# Pairing a minibinder with the strands of a DUF5678 protein

An arginine stood out at this site, a long, positively charged side chain on a loop just before a short strand. It belonged to our target, a DUF5678 domain-containing protein from candidate phyla bacteria. Every structure and binding effect described here was computed, and none was measured.

The target sequence: MSHLTDGDRNKLADVLYDKYGKPLEKEHWGEFVAISPKGKSIVAPTLLEAMRKATAKFGRGNFLFKVGPRVVGTAL

The starting minibinder, 77 residues long: MLDVVINSARTIKEGGEYVLRVDALLRKDGFFIKADLRLKTKKGRPVTKAVVRRAVMAFLRTQELDSGVRMRFKALQ

The predicted pose of the binder on its target:
Amino acid sequence: MSHLTDGDRNKLADVLYDKYGKPLEKEHWGEFVAISPKGKSIVAPTLLEAMRKATAKFGRGNFLFKVGPRVVGTAL
Amino acid sequence: MLDVVINSARTIKEGGEYVLRVDALLRKDGFFIKADLRLKTKKGRPVTKAVVRRAVMAFLRTQELDSGVRMRFKALQ
């Protein structure tokens, strides 16, 4: 029986993005990607849509990222 | 309910601008959402929980995830 710390989850997130998210950057820049722990991925134009699709196909436990640059804005 | 853990928040200088960088991990409905926010700010502006909370909530609003939020802070600059 195993479990992950927040730090372990952050490391796993980095690994999954590097392997499955980076290849999407050319064609899906600015979209959102859900990546399962097994490496399956689904892209969508919004975070909520990516969540909905990933839940339907992969179940729970998936990671979500914005493809491409970090979220950028202005502090209010 | 959305759980948000702020891992770090600090002001950095990038390309001649001051940027508030917020590193957060969010949890909702069995998802882990990695958020690396970079928000324009000013030199000397205090990095407080209120400032960080407003920035994160603004992001969450754009994603329609801004209700039922519980936020916890691990570290601030």

That arginine was target R70. The binder's third strand ran past it, making backbone hydrogen bonds to target N62 and L64 at one end and target V71, G73 and A75 at the other. Each round mutated the best binder so far, which we will call the template.

## Round 1: L39Q

L39Q was predicted to be neutral, so the template stayed. The leucine, on the third strand, had rested against target G73, T74 and A75. Glutamine only grazed T74, and binder R38 lost two backbone hydrogen bonds. The contacts did not explain why these losses cost so little.

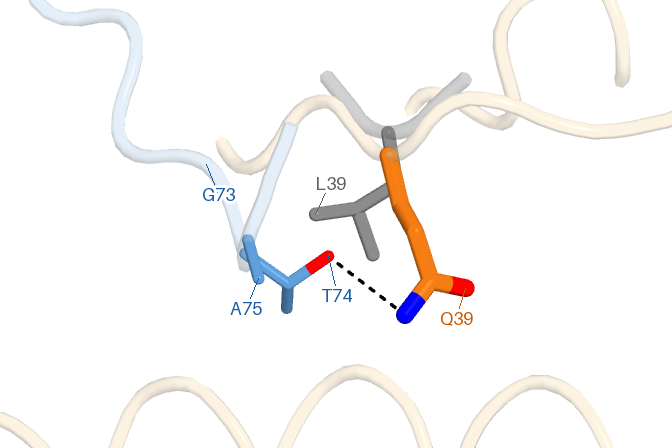
L39Q beside target G73, T74 and A75, with the old side chain in gray, the new one in orange and target residues in blue. Each close-up shows one of several predicted models, with close polar atoms joined by dashes; the text counts only contacts that most of the models share.

## Round 2: R38D

R38D was predicted to boost binding and entered the template. Binder R38 had held a positive charge close to target R70. Aspartate formed a salt bridge there and kept the backbone bonds to target V71 and G73. Trading repulsion for attraction was the likely source of the gain.

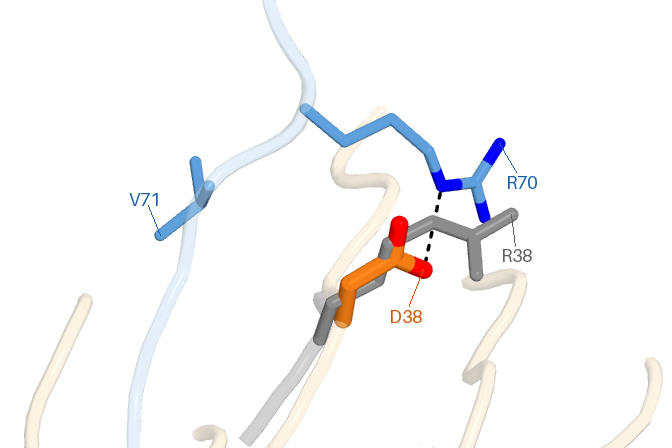
R38D with target R70 and V71.

## Round 3: F31W/K40Y

The calculation disfavored F31W/K40Y. Binder F31 had nestled among target M51, A54, T55, N62 and L64, while binder K40 paired with the target backbone at the strand's far end. The mutant could not be placed reliably. Tryptophan may have been too bulky, but either mutation could have been responsible.

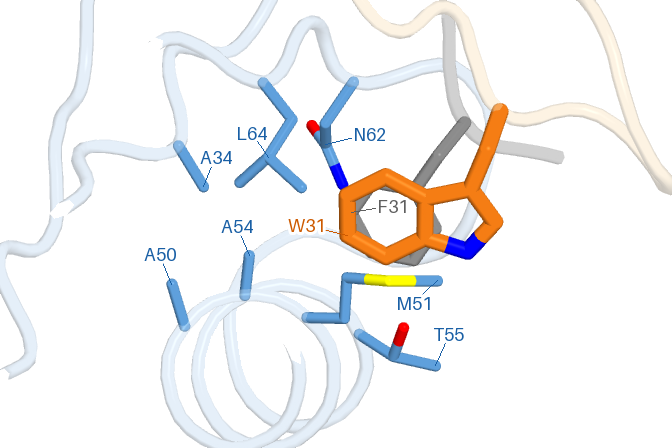
F31W among target M51, A54, T55, N62 and L64.

## Round 4: D38S/K40R

With D38S/K40R, the modelled interface deteriorated. The salt bridge from position 38 to target R70 disappeared, as did both positions' backbone bonds along target V71, G73 and A75. This end of the strand seemed to have loosened, though the two mutations' effects could not be separated.

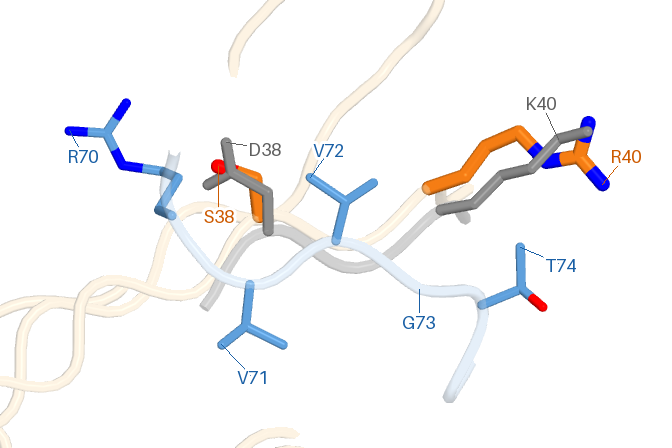
D38S/K40R along target R70 through T74.

## Round 5: R21L

R21L was predicted to be strongly deleterious. Binder R21, on the second strand, had leaned against target R70 despite their like charges, so removing it might have looked helpful. The mutant yielded no trustworthy bound structure, leaving the penalty unexplained.

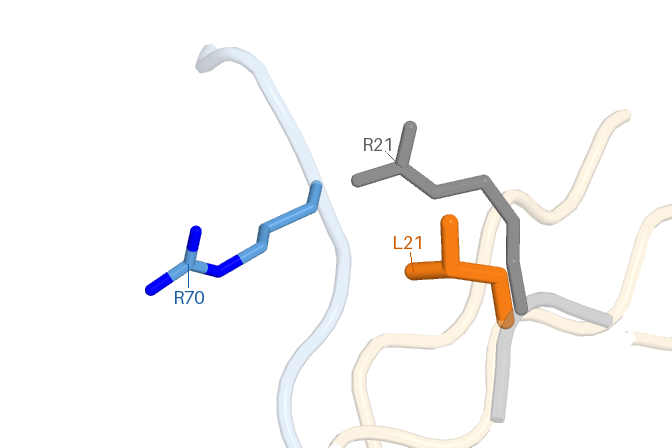
R21L near target R70.

## Round 6: L37Y/R45M

The L37Y/R45M mutant was predicted to bind more weakly. Binder L37 had made a hydrophobic contact with target V71, whereas binder R45, in a loop, only brushed target A75 and L76. Tyrosine may have fitted poorly, but with two mutations and an uncertain complex, that remained a guess.

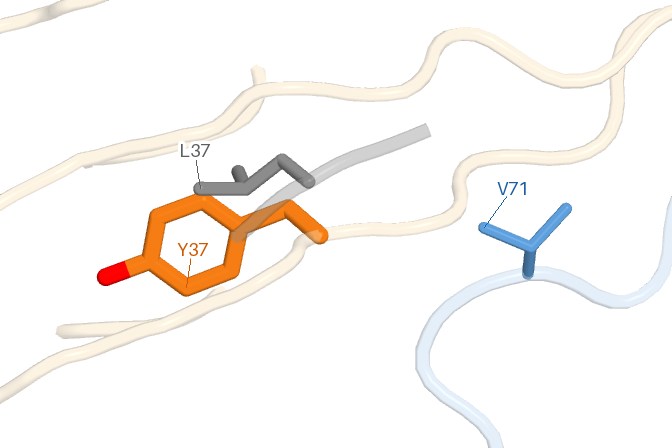
L37Y beside target V71.

## Round 7: F31H/F32Y

The modelled interface improved greatly with F31H/F32Y, and both mutations were carried forward. Histidine kept most of phenylalanine's packing and added hydrogen bonds to target T55 and N62. Tyrosine still lay against target R9 and F63, now with a hydrogen bond to R9. Rings bearing polar atoms apparently suited this partly polar surface, although neither mutation was tested alone.

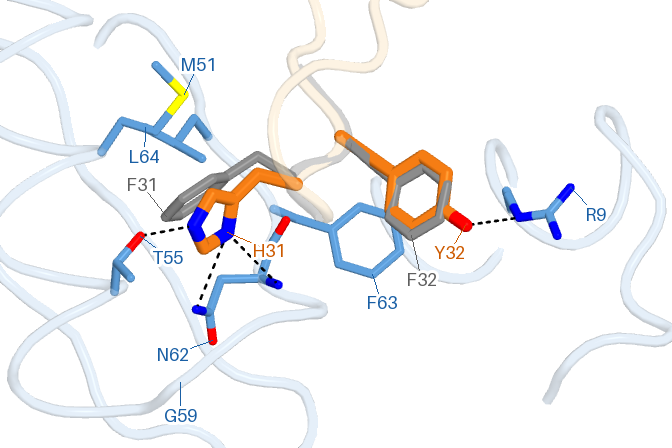
F31H/F32Y with target R9, M51, T55, N62 and F63.

## Round 8: D29E/G30E

D29E/G30E left predicted binding about the same and was not kept. In this binder loop, position 29 stayed peripheral, while E30 gained a salt bridge to target R60 and retained the backbone bond to target G61. Binder H31 lost its contact with target A54, which perhaps offset the new bridge.

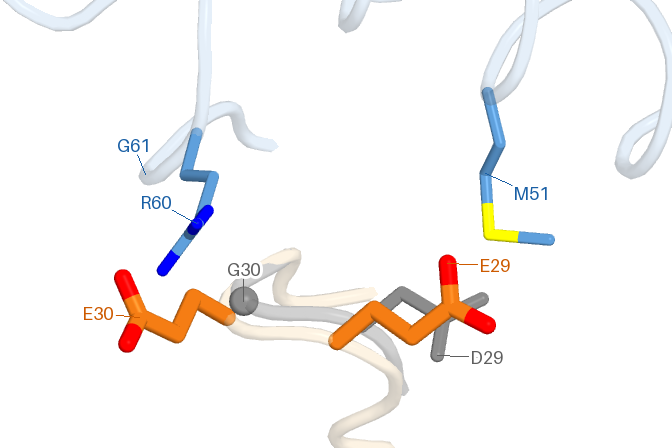
D29E/G30E near target M51, R60 and G61.

## Round 9: R21W

R21W was predicted to diminish binding. Unlike the arginine, tryptophan found no lasting contact with the target, and binder D23 lost its salt bridge to target R70. Together with R21L, this suggested that the binder's arginine helped organize the charged residues around R70.

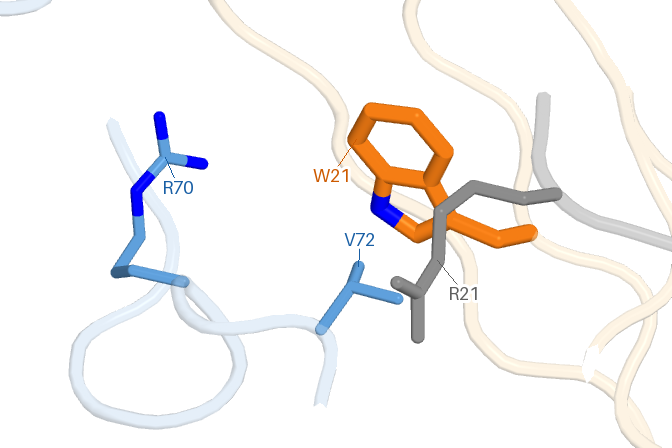
R21W with target R70 and V72.

## Round 10: Y32D/R72N

Y32D/R72N came out neutral in the calculation, leaving the template unchanged. Aspartate replaced tyrosine's hydrogen bond and packing against target R9 with a salt bridge, and the backbone pairing held. On the binder's fourth strand, R72N gave up a salt bridge to target D6. Gain and loss may have cancelled.

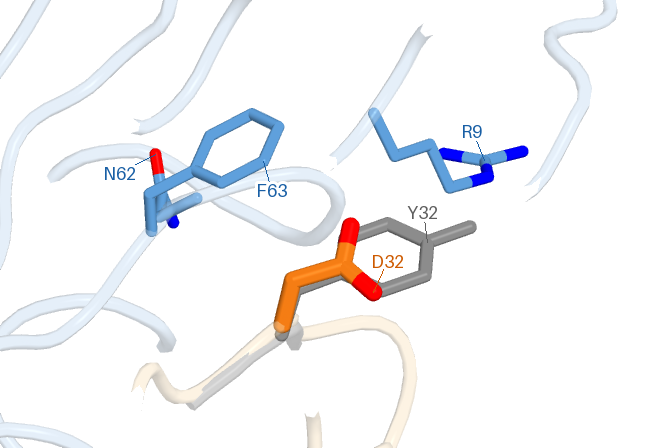
Y32D with target R9, N62 and F63.

## Round 11: L25M/K42M

The calculation was indifferent to L25M/K42M, and the pair was set aside. On the binder's second strand, M25 settled against target N10, which leucine had only skimmed. In the binder loop, M42 lost lysine's contact with target L76. A few contacts elsewhere also vanished without evident net cost.

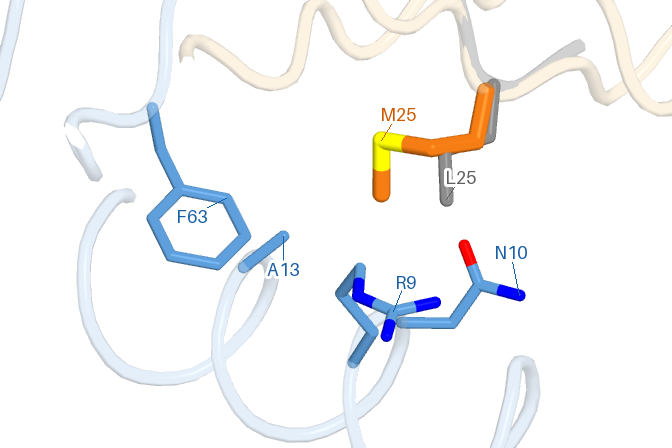
L25M beside target R9, N10, A13 and F63.

## Round 12: V22T/L25F

V22T/L25F was predicted to be deleterious. Phenylalanine reached further than leucine, packing against target R9 and F63, but binder position 22 lost its backbone hydrogen bond to target R70. That loss may have outweighed the added packing, or the ring itself may have been a poor fit.

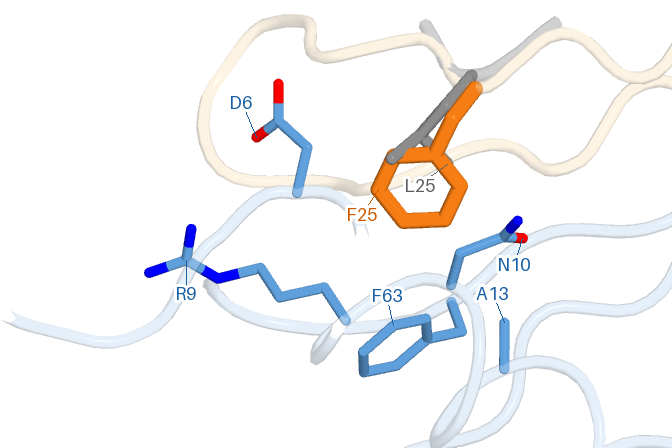
L25F among target D6, R9, N10, A13 and F63.

## Round 13: Y32E/K40P

Weaker binding was predicted for Y32E/K40P. Glutamate kept the packing against target R9 and F63 but lost the hydrogen bond to R9. Proline lost both backbone bonds to target G73 and A75. Lacking an amide hydrogen, proline was a plausible culprit in a paired strand, though its effect was not isolated.

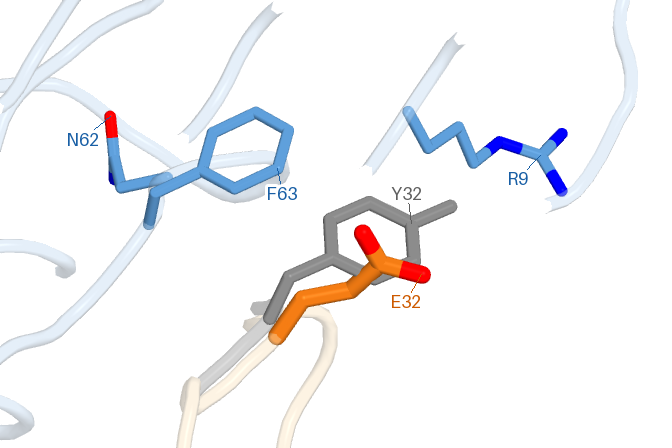
Y32E with target R9, N62 and F63.

## Round 14: D36W/A58E

D36W/A58E was predicted to be beneficial and joined the template. Tryptophan gave up aspartate's salt bridge to target R70 but spread across target F65, P69 and R70, keeping the backbone bond to target V71. Binder V22 and D23 also lost their bonds to R70, so the broader packing may have repaid several polar contacts. Position 58, on the binder's helix, made no stable target contact before or after, yet a contribution from it could not be excluded.

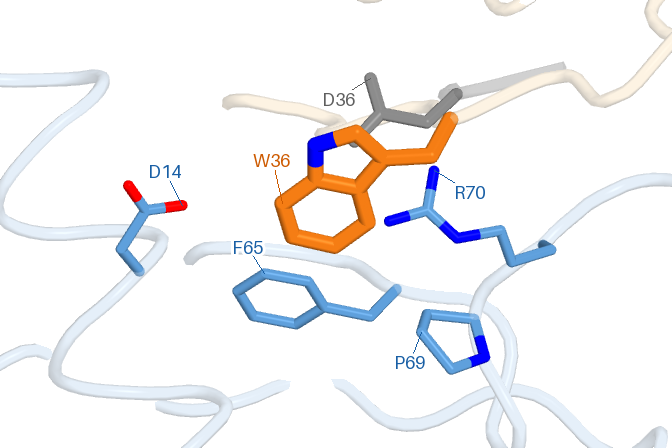
D36W with target D14, F65, P69 and R70.

## Round 15: W36D/L39S

W36D/L39S was disfavored by the calculation. Returning to aspartate surrendered the packing against target F65 and P69, although binder V22 and D23 regained their bonds to target R70. Serine hardly reached the stretch from target G73 to A75 that leucine had covered. Either loss could have mattered.

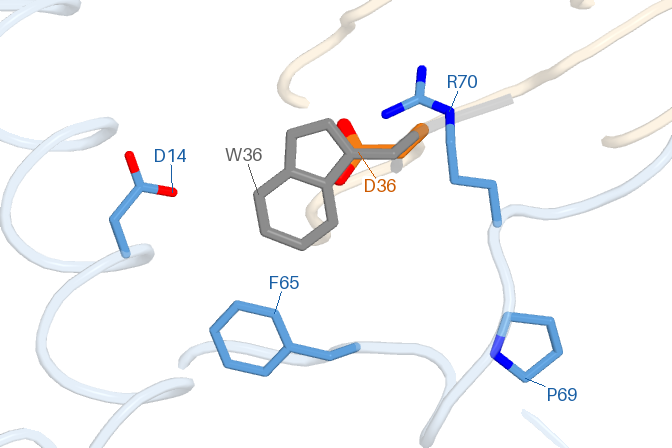
W36D with target D14, F65, P69 and R70.

## Round 16: L39S/E64K

The L39S/E64K mutant was predicted to bind far more weakly. Serine again lost leucine's packing, binder K40 lost both backbone bonds, and binder D38 lost its salt bridge to target R70. Binder loop position 64 shed only a faint contact with target L48. Serine may have unfastened the strand, but glutamine had been tolerated here in the starting design, and the charge reversal at 64 could have contributed.

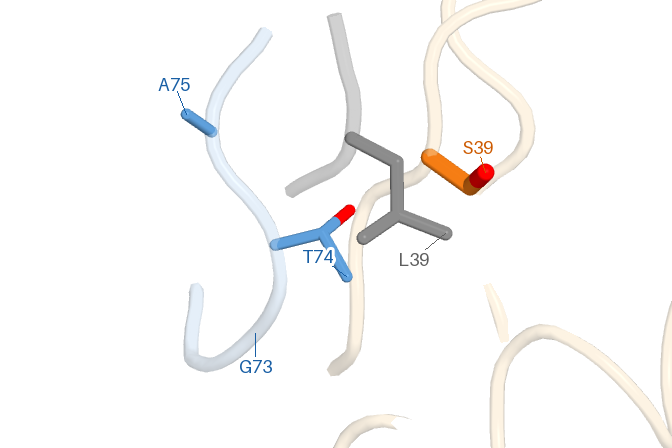
L39S beside target G73, T74 and A75.

## What this target wanted

The best design emerged from round 14 and carried F31H/F32Y/D36W/R38D/A58E. It was predicted to bind far more tightly than the start, and its interface was modelled with confidence.

Its sequence: MLDVVINSARTIKEGGEYVLRVDALLRKDGHYIKAWLDLKTKKGRPVTKAVVRRAVMEFLRTQELDSGVRMRFKALQ

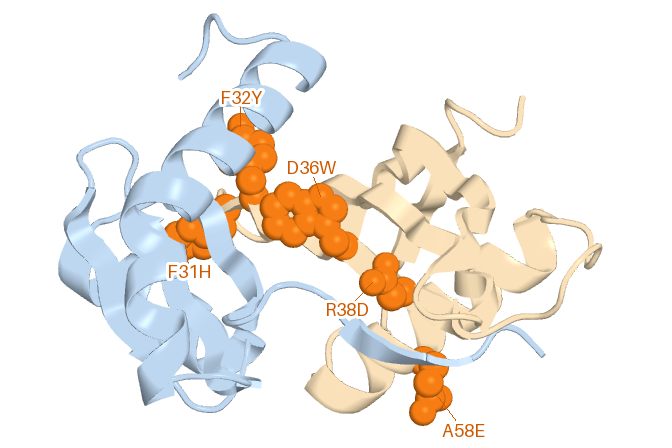
The whole final complex, with the target in pale blue, the binder in pale orange and the side chains that differ from the start as orange spheres.

The predictions favored a binder whose residues 30 to 40 paired with two stretches of target backbone, G61 to L64 and V71 to A75. At one end, they favored polar rings, introduced together: histidine at binder position 31, bonding to target T55 and N62, and tyrosine at 32, bonding to target R9. Aspartate at 32 was also tolerated in one pairing.

Around target R70, the clearest preference was for a negative charge at binder position 38, with arginine retained at 21. A broad aromatic side chain at binder position 36, covering target F65 and P69, was favored in company with A58E. The best design also kept its leucines at 37 and 39 against target V71 and G73 to A75.

The predictions argued against arginine at binder position 38 and hydrophobic replacements at 21. With less certainty, because these came in pairs, they also argued against larger rings at 31, tyrosine at 37, serine at 39 and replacing K40, particularly where the backbone pairing suffered.